The target is a FimD/PapC C-terminal domain-containing protein from Acinetobacter ursingii, possibly a single domain of it. The binding site spans strands, loops and a little helix, mixing hydrophobic and charged side chains.

Target sequence: MPLGAEVVDEQGNIIGMVGQSGQLYVRAENRQGRLKVQWGEQNDQQCYVAYHIDDEALKQPLIRFEQTCQMEQAK

Starting antibody Fv: VH: QVQLQQSGAELARPGASVKLSCKASGYTYPFFVDNWVKQRTGQGLEWIGEIDPNRLSTYYNEKFKGKATLTADKSSSTAYMQLSSLTSEDSAVYFCTRIVYLFDDGVSQDVYWGQGTLVTVSA VL: QAVVTQESALTTSPGETVTLTCRSSTGAVTTGNYANWVQEKPDHLFTGLIGGTSNRMPGVPARFSGSLIGDKAALTITGAQTEDEAIYFCALHFGRPLVFGGGTKLTVL

Computed backbone of the complex, before any changes:
Amino acid sequence: MPLGAEVVDEQGNIIGMVGQSGQLYVRAENRQGRLKVQWGEQNDQQCYVAYHIDDEALKQPLIRFEQTCQMEQAK
Amino acid sequence: QVQLQQSGAELARPGASVKLSCKASGYTYPFFVDNWVKQRTGQGLEWIGEIDPNRLSTYYNEKFKGKATLTADKSSSTAYMQLSSLTSEDSAVYFCTRIVYLFDDGVSQDVYWGQGTLVTVSA
Amino acid sequence: QAVVTQESALTTSPGETVTLTCRSSTGAVTTGNYANWVQEKPDHLFTGLIGGTSNRMPGVPARFSGSLIGDKAALTITGAQTEDEAIYFCALHFGRPLVFGGGTKLTVL
Repeated sequence: MPLGAEVVDEQGNIIGMVGQSGQLYVRAENRQGRLKVQWGEQNDQQCYVAYHIDDEALKQPLIRFEQTCQMEQAK
Repeated sequence: QVQLQQSGAELARPGASVKLSCKASGYTYPFFVDNWVKQRTGQGLEWIGEIDPNRLSTYYNEKFKGKATLTADKSSSTAYMQLSSLTSEDSAVYFCTRIVYLFDDGVSQDVYWGQGTLVTVSA
Repeated sequence: QAVVTQESALTTSPGETVTLTCRSSTGAVTTGNYANWVQEKPDHLFTGLIGGTSNRMPGVPARFSGSLIGDKAALTITGAQTEDEAIYFCALHFGRPLVFGGGTKLTVL
């Protein structure tokens, strides 16, 4: 995932971006969800992250994910 | 750089409502949040709440729930705050601010301030 | 509710280094509090200086720097100038809520 890749929710809203060292920074509104990380429109320019967080994390202005982003064809 | 232009001063009677605006111009990143801040004469600064312009979702200071309503129009790059059921306690200067999240370290921000809007509530 | 505390007033002279501090009632200030520093000049002219602990806003003079010192956020002015006479507010995030300090009146004589 390149620095500055967009993170979008299931509705297509931009809700975060990829930072240094491949970390995802996200403003989440739900305890769980599926995120698309994208830096282009081709399949090798997208990957997915499923997340689960508690209410304390939802209070944060940004949530940092240190999870592996899954390529659709690699699953 | 981002510039925030707020609407003009408001003079209102007790019990009325006012709607303030904050128009953004200049280049910005796609990931930011707009906030509103109250400053009464001789008082500090109070945070009212935030609005996420991508989702149009809001988060309020408990003190201002029911008093302030935050909305936005993405097509015009304008954020709004409506103050309802006005009292003399609502007389203040109100600021919009924009927090732009920088991704280098996940903690750095650029924070822009509007020029403020004076609201005066008098009988 | 969290309380953010600043010095009420500080006096310095041109050319001196002065440090303003910002303390949280809930514990040590960390980068997770996203400390912001803003300058207020007459009449209600607010200028953002530092966002997220140490990030200097574009166009802010290099003499302004932000850091964490001990348990506090700090704004340091290295080589103060007479035009730096102003009120300085810090703000800390406690989750999404933002809490402002009472402001420090800096006098430069």

Residues are numbered sequentially along each chain. All structures and binding outcomes here are computational estimates, not measurements.

Initially, heavy-chain F31 rests against target I15, G16, R27 and L62. Heavy-chain E50 and R55 form salt bridges with target R27 and E29, respectively, while light-chain R96 hydrogen-bonds to the target backbone. Each trial mutates the best design so far, called the reference, and is compared with it.

## Trial 1: heavy-chain G106F

Computationally, the binder carrying G106F binds comparably to the reference. Glycine grazes target Y25 and L62, whereas phenylalanine finds no lasting partner. Heavy-chain V107 picks up both residues, but heavy-chain Y101 loses its hydrogen bond to target R27. Glycine stays.

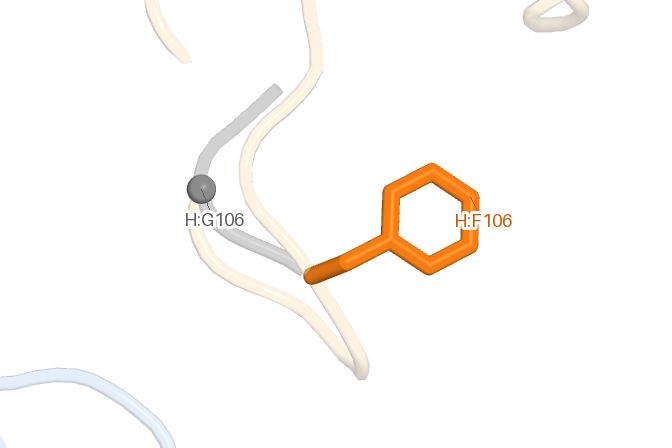
Heavy-chain G106F, with the old binder overlaid on the new pose: old side chain gray, new orange, and target residues (blue elsewhere) too distant to draw. Here and below, any dashes link polar atoms that lie close in one sampled model; the description keeps to bonds found in a majority of the models.

## Trial 2: heavy-chain Y101E

Y101E leaves the antibody a far weaker predicted binder. Tyrosine hydrogen-bonds to target R27 and lies against L62; with glutamate, the complex cannot be modelled reliably. A carboxylate probably makes a poor substitute for a ring beside leucine. Tyrosine stays.

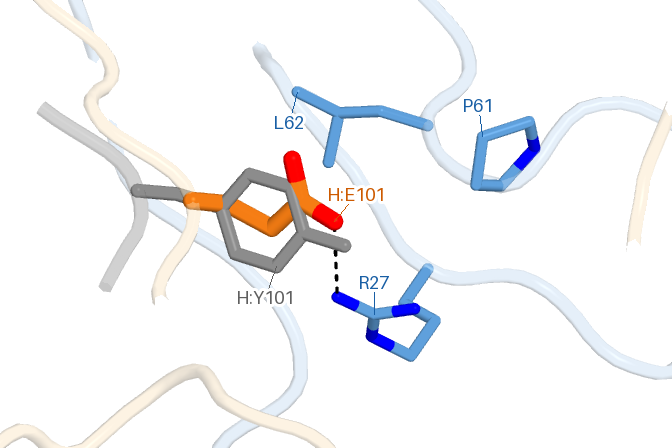
Heavy-chain Y101E with target R27, P61 and L62.

## Trial 3: heavy-chain P30K

Following P30K, the complex is predicted to be more stable. Proline only brushes target I14, while lysine lies against target E6 and forms a salt bridge with it. Reaching this opposite charge likely explains the gain. P30K joins the reference.

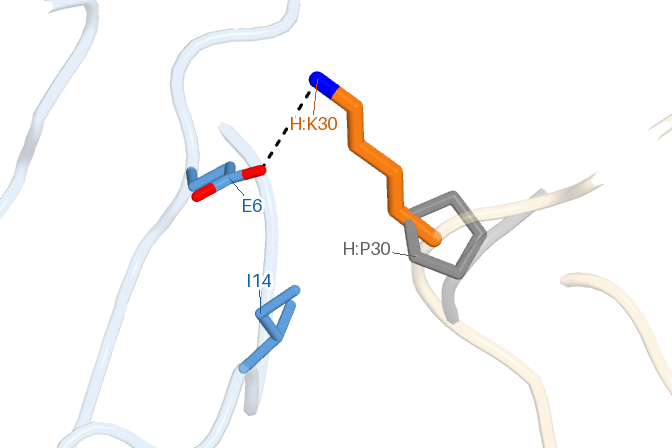
Heavy-chain P30K with target E6 and I14.

## Trial 4: heavy-chain V33F

Computed binding with V33F compares favorably with the reference. Both side chains contact target R27, but an aromatic ring offers arginine a broader surface and possibly a cation–π interaction. Heavy-chain K30 also gains contact with target I14, and heavy-chain D52 no longer sits near the like charge of target E29. V33F is carried forward.

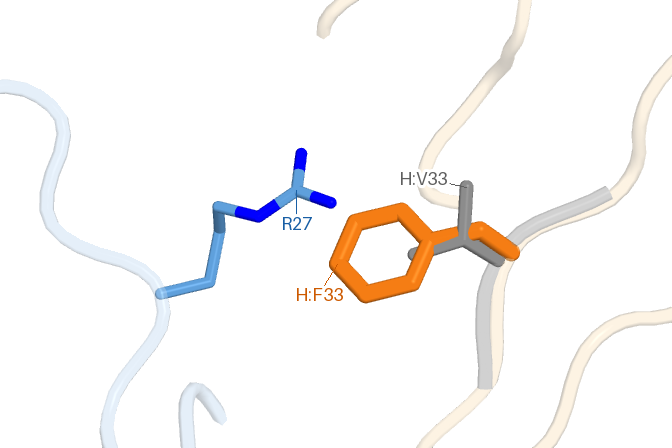
Heavy-chain V33F with target R27.

## Trial 5: heavy-chain Y101F

Y101F leaves an about equally good predicted binder. In the current reference, tyrosine contacts target P61 and L62 without its earlier hydrogen bond, and phenylalanine preserves both contacts. The ring therefore seems to matter more than the hydroxyl. The reference stands.

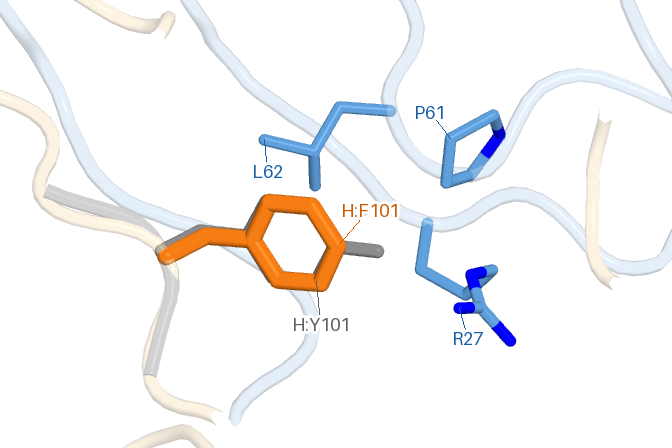
Heavy-chain Y101F with target R27, P61 and L62.

## Trial 6: heavy-chain D105L

After D105L, the modelled complex is about as stable. Aspartate skims target Y25; leucine makes no consistent contact. Heavy-chain V107 gains target Y25, perhaps offsetting contacts lost between heavy-chain K30 and target I14, and between heavy-chain Y101 and target P61. Aspartate stays.

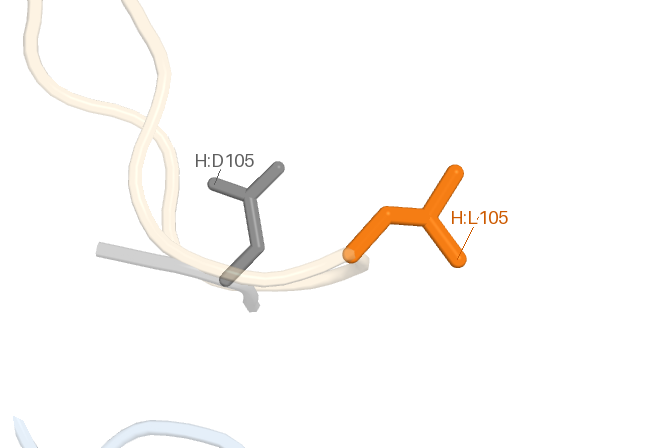
Heavy-chain D105L, with the old binder overlaid on the new pose and no target residue near enough to draw.

## Trial 7: heavy-chain K30F

Computationally, K30F binds less well than the reference. Phenylalanine retains the contact with target I14 but gives up both packing and charge pairing with E6. Hydrophobic contact alone apparently cannot replace these, so lysine stays.

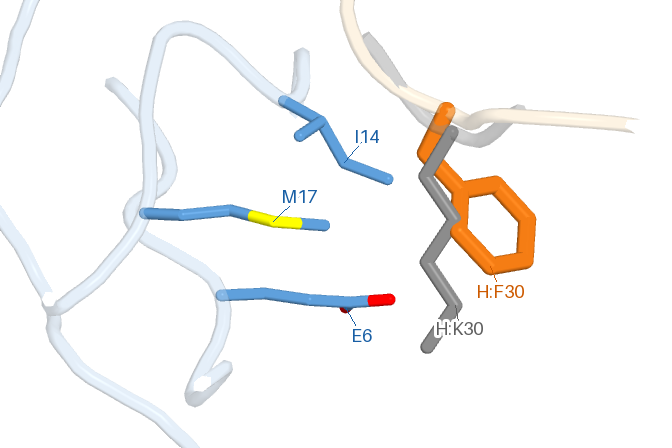
Heavy-chain K30F with target E6, I14 and M17.

## Trial 8: light-chain Y34H

Y34H is expected to make the antibody a weaker binder. Tyrosine sits against target P61, which histidine scarcely reaches. Proline packs well against aromatic faces, and the smaller, more polar ring probably covers it poorly. Tyrosine is retained.

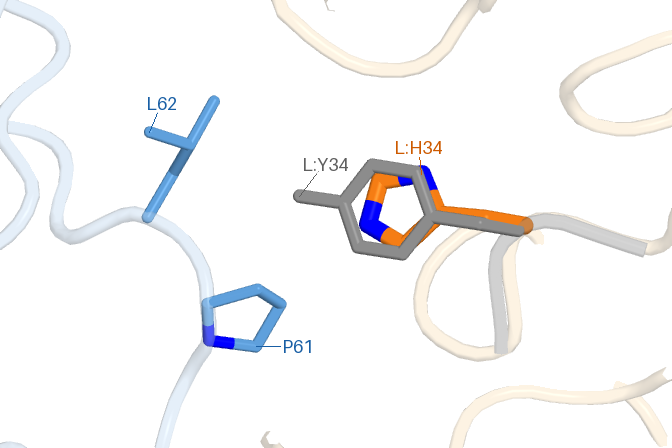
Light-chain Y34H with target P61 and L62.

## Trial 9: heavy-chain K30H

Following K30H, the predicted complex is far less stable. Histidine holds neither target E6 nor I14, whereas phenylalanine at least keeps I14. Shorter than lysine and mostly neutral, it seems unable to supply either the reach or the charge. Lysine remains.

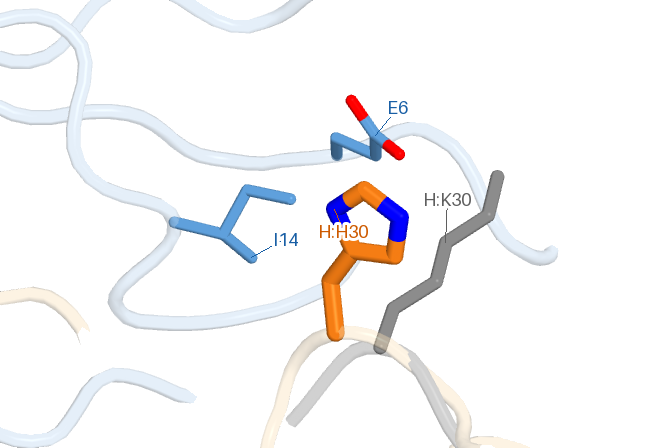
Heavy-chain K30H with target E6 and I14.

## Trial 10: heavy-chain F31Y

F31Y leaves a weaker binder in the prediction. The ring keeps target I14 and I15 but loses G16, R27 and L62, while heavy-chain K30 shifts from target I14 to M17. The added hydroxyl may be hard to accommodate on this largely nonpolar patch. Phenylalanine stays.

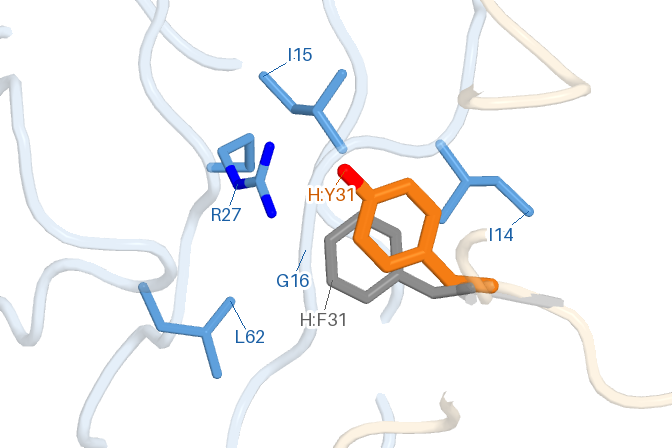
Heavy-chain F31Y with target I14, I15, G16, R27 and L62.

## Trial 11: light-chain R96G

With R96G, the computed complex is much less stable. Despite their like charges, the arginine lies against target R27. It also forms a salt bridge with target E29 and hydrogen bonds to the backbone of A28, L58 and K59, the last through its own backbone. Glycine yields no dependable binding arrangement, suggesting that this network anchors the antibody. Arginine stays.

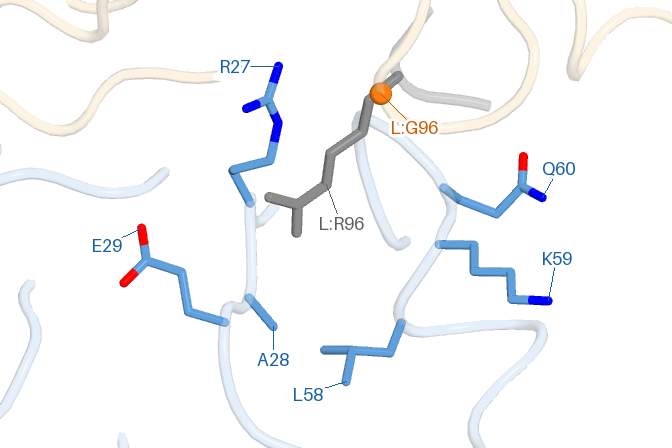
Light-chain R96G with target R27, A28, E29, L58, K59 and Q60.

## Trial 12: heavy-chain D52F

Computationally, the binder carrying D52F binds far more favorably than the reference. Aspartate has no lasting target partner, whereas phenylalanine settles against target I15 and R27. This packing apparently outweighs two losses: the hydrogen bond from heavy-chain R55 to the target R27 backbone, and the contact of heavy-chain Y101 with target P61. D52F joins the reference.

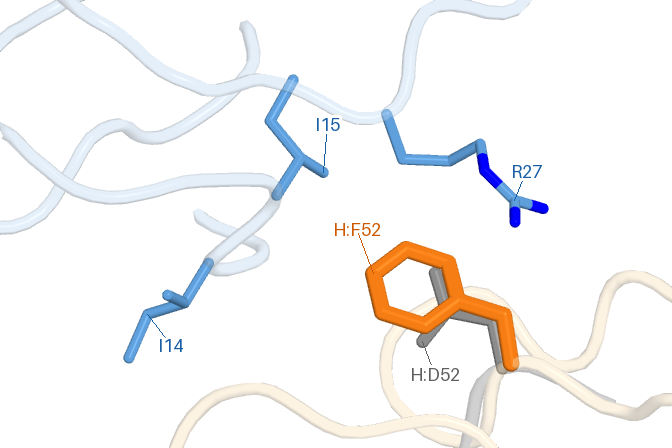
Heavy-chain D52F with target I14, I15 and R27.

## Trial 13: heavy-chain D105H

D105H leaves predicted binding about the same. A glancing contact with target Y25 gives way to one with Q20. Heavy-chain D104 gains a backbone hydrogen bond to target Q20, and heavy-chain V107 meets target Y25. The contacts do not explain why these additions bring no clear benefit. Aspartate stays.

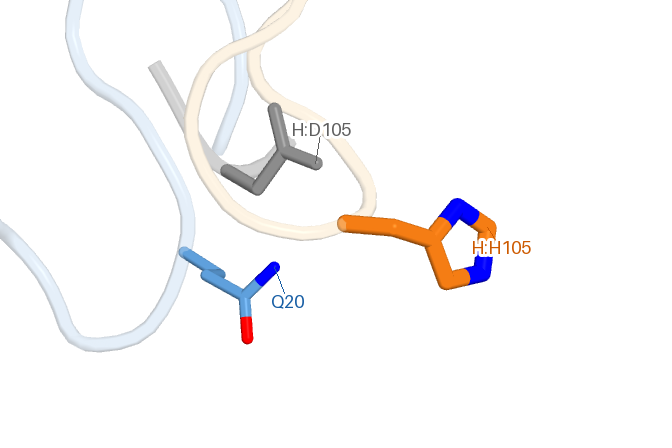
Heavy-chain D105H with target Q20, the old binder overlaid on the new pose.

## Trial 14: heavy-chain F31W

Following F31W, the modelled complex is similarly stable. Tryptophan keeps target I15, G16 and L62, trading R27 for I14 and M17, and heavy-chain Y101 regains target P61. A larger ring fits, so size alone is unlikely to explain the tyrosine result. The reference is unchanged.

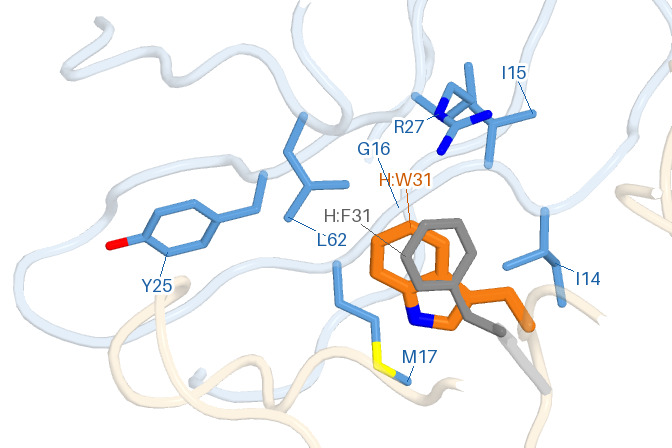
Heavy-chain F31W with target I14, I15, G16, M17, Y25, R27 and L62.

## Trial 15: light-chain G32D

Computed binding with G32D is comparable to the reference. Neither residue engages the target consistently, which may explain the tolerance. Heavy-chain F33 and D104 gain contacts with target L62 and Q20, respectively, without evident benefit. Glycine stays.

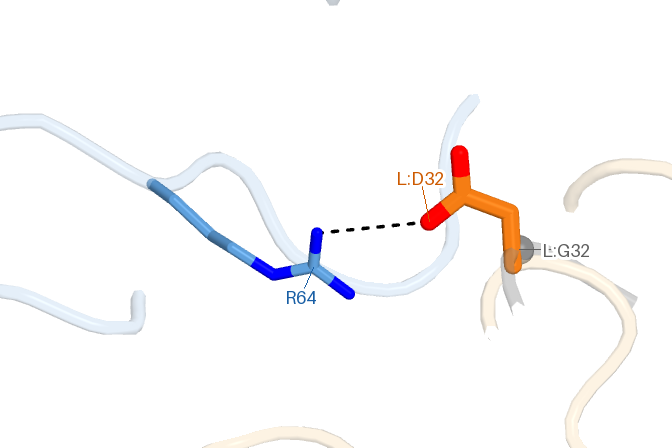
Light-chain G32D with target R64.

## Trial 16: heavy-chain N54I

N54I makes the antibody a weaker predicted binder. Asparagine hydrogen-bonds to the backbone of target I14. Isoleucine's side chain cannot do so, and its new contact with target N13 seems insufficient compensation. Asparagine is retained.

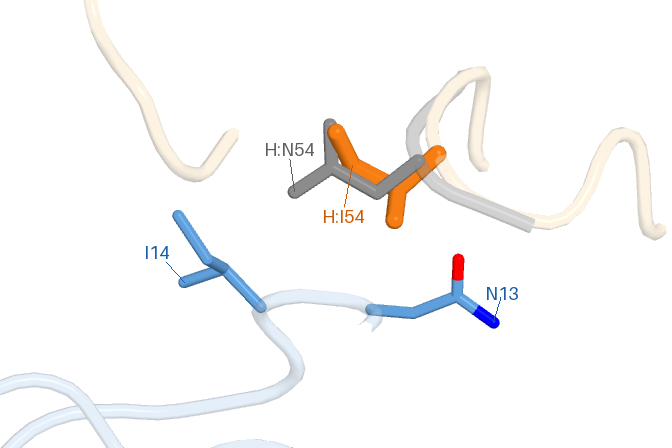
Heavy-chain N54I with target N13 and I14.

## Trial 17: heavy-chain R55V

After R55V, the complex is predicted to be about equally stable. Arginine forms salt bridges with target D9 and E29 and contacts N13 and I15; valine keeps only N13. The contacts leave this tolerance unexplained, although salt bridges can cost nearly as much in lost hydration as they return. Arginine stays.

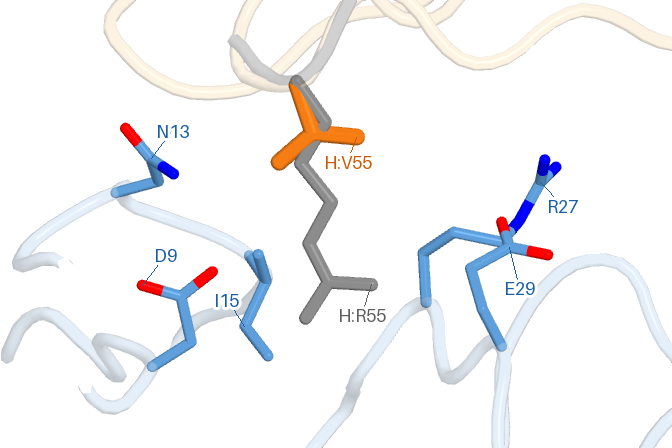
Heavy-chain R55V with target D9, N13, I15, R27 and E29.

## Trial 18: heavy-chain F31Y

Computationally, F31Y, now tested with heavy-chain F52 present, again compares unfavorably with the reference. Phenylalanine contacts target I15, G16, R27 and L62, but tyrosine holds only G16. Lost packing in both backgrounds supports the inference that the hydroxyl fits poorly. Phenylalanine stays.

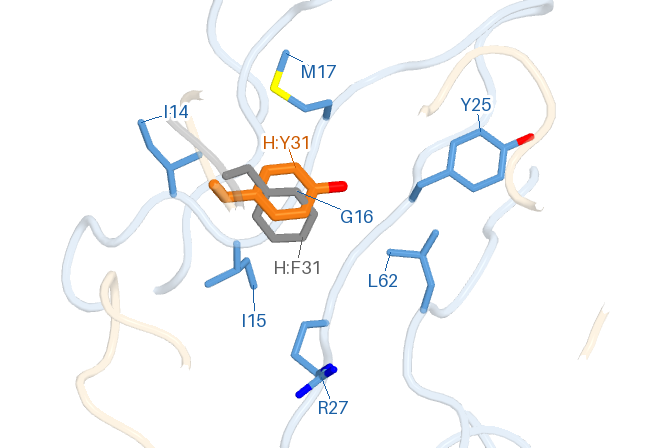
Heavy-chain F31Y with target I14, I15, G16, M17, Y25, R27 and L62.

## The resulting design

The best design is heavy-chain P30K+V33F+D52F. It is predicted to bind far better than the starting antibody, and its interface is modelled with confidence.

Final sequence: VH: QVQLQQSGAELARPGASVKLSCKASGYTYKFFFDNWVKQRTGQGLEWIGEIFPNRLSTYYNEKFKGKATLTADKSSSTAYMQLSSLTSEDSAVYFCTRIVYLFDDGVSQDVYWGQGTLVTVSA VL: QAVVTQESALTTSPGETVTLTCRSSTGAVTTGNYANWVQEKPDHLFTGLIGGTSNRMPGVPARFSGSLIGDKAALTITGAQTEDEAIYFCALHFGRPLVFGGGTKLTVL

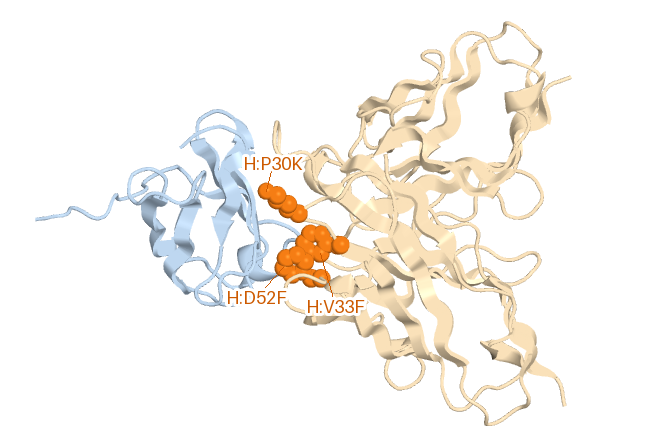
The final complex, with the target pale blue, the binder pale orange and the side chains of heavy-chain P30K+V33F+D52F as orange spheres.

## What this target wants

The predictions favor aromatic packing around target R27 and its hydrophobic neighbours, supplied by heavy-chain F31, F33 and F52. Heavy-chain position 31 also accepts tryptophan. Target L62 suits tyrosine or phenylalanine at heavy-chain 101, and target P61 suits tyrosine at light-chain 34.

Around these rings, they favor specific polar partners: a long, positive side chain at heavy-chain 30 for target E6, and heavy-chain N54 and light-chain R96 for the target backbone. Heavy-chain E50, S57 and F103 also make contacts but remain untested. The substitutions tried at heavy-chain 55, 105 and 106 and light-chain 32 change little.

The predictions argue against phenylalanine or histidine at heavy-chain 30, tyrosine at 31, isoleucine at 54 and glutamate at 101. On the light chain, they disfavor shrinking Y34 to histidine or removing the R96 side chain.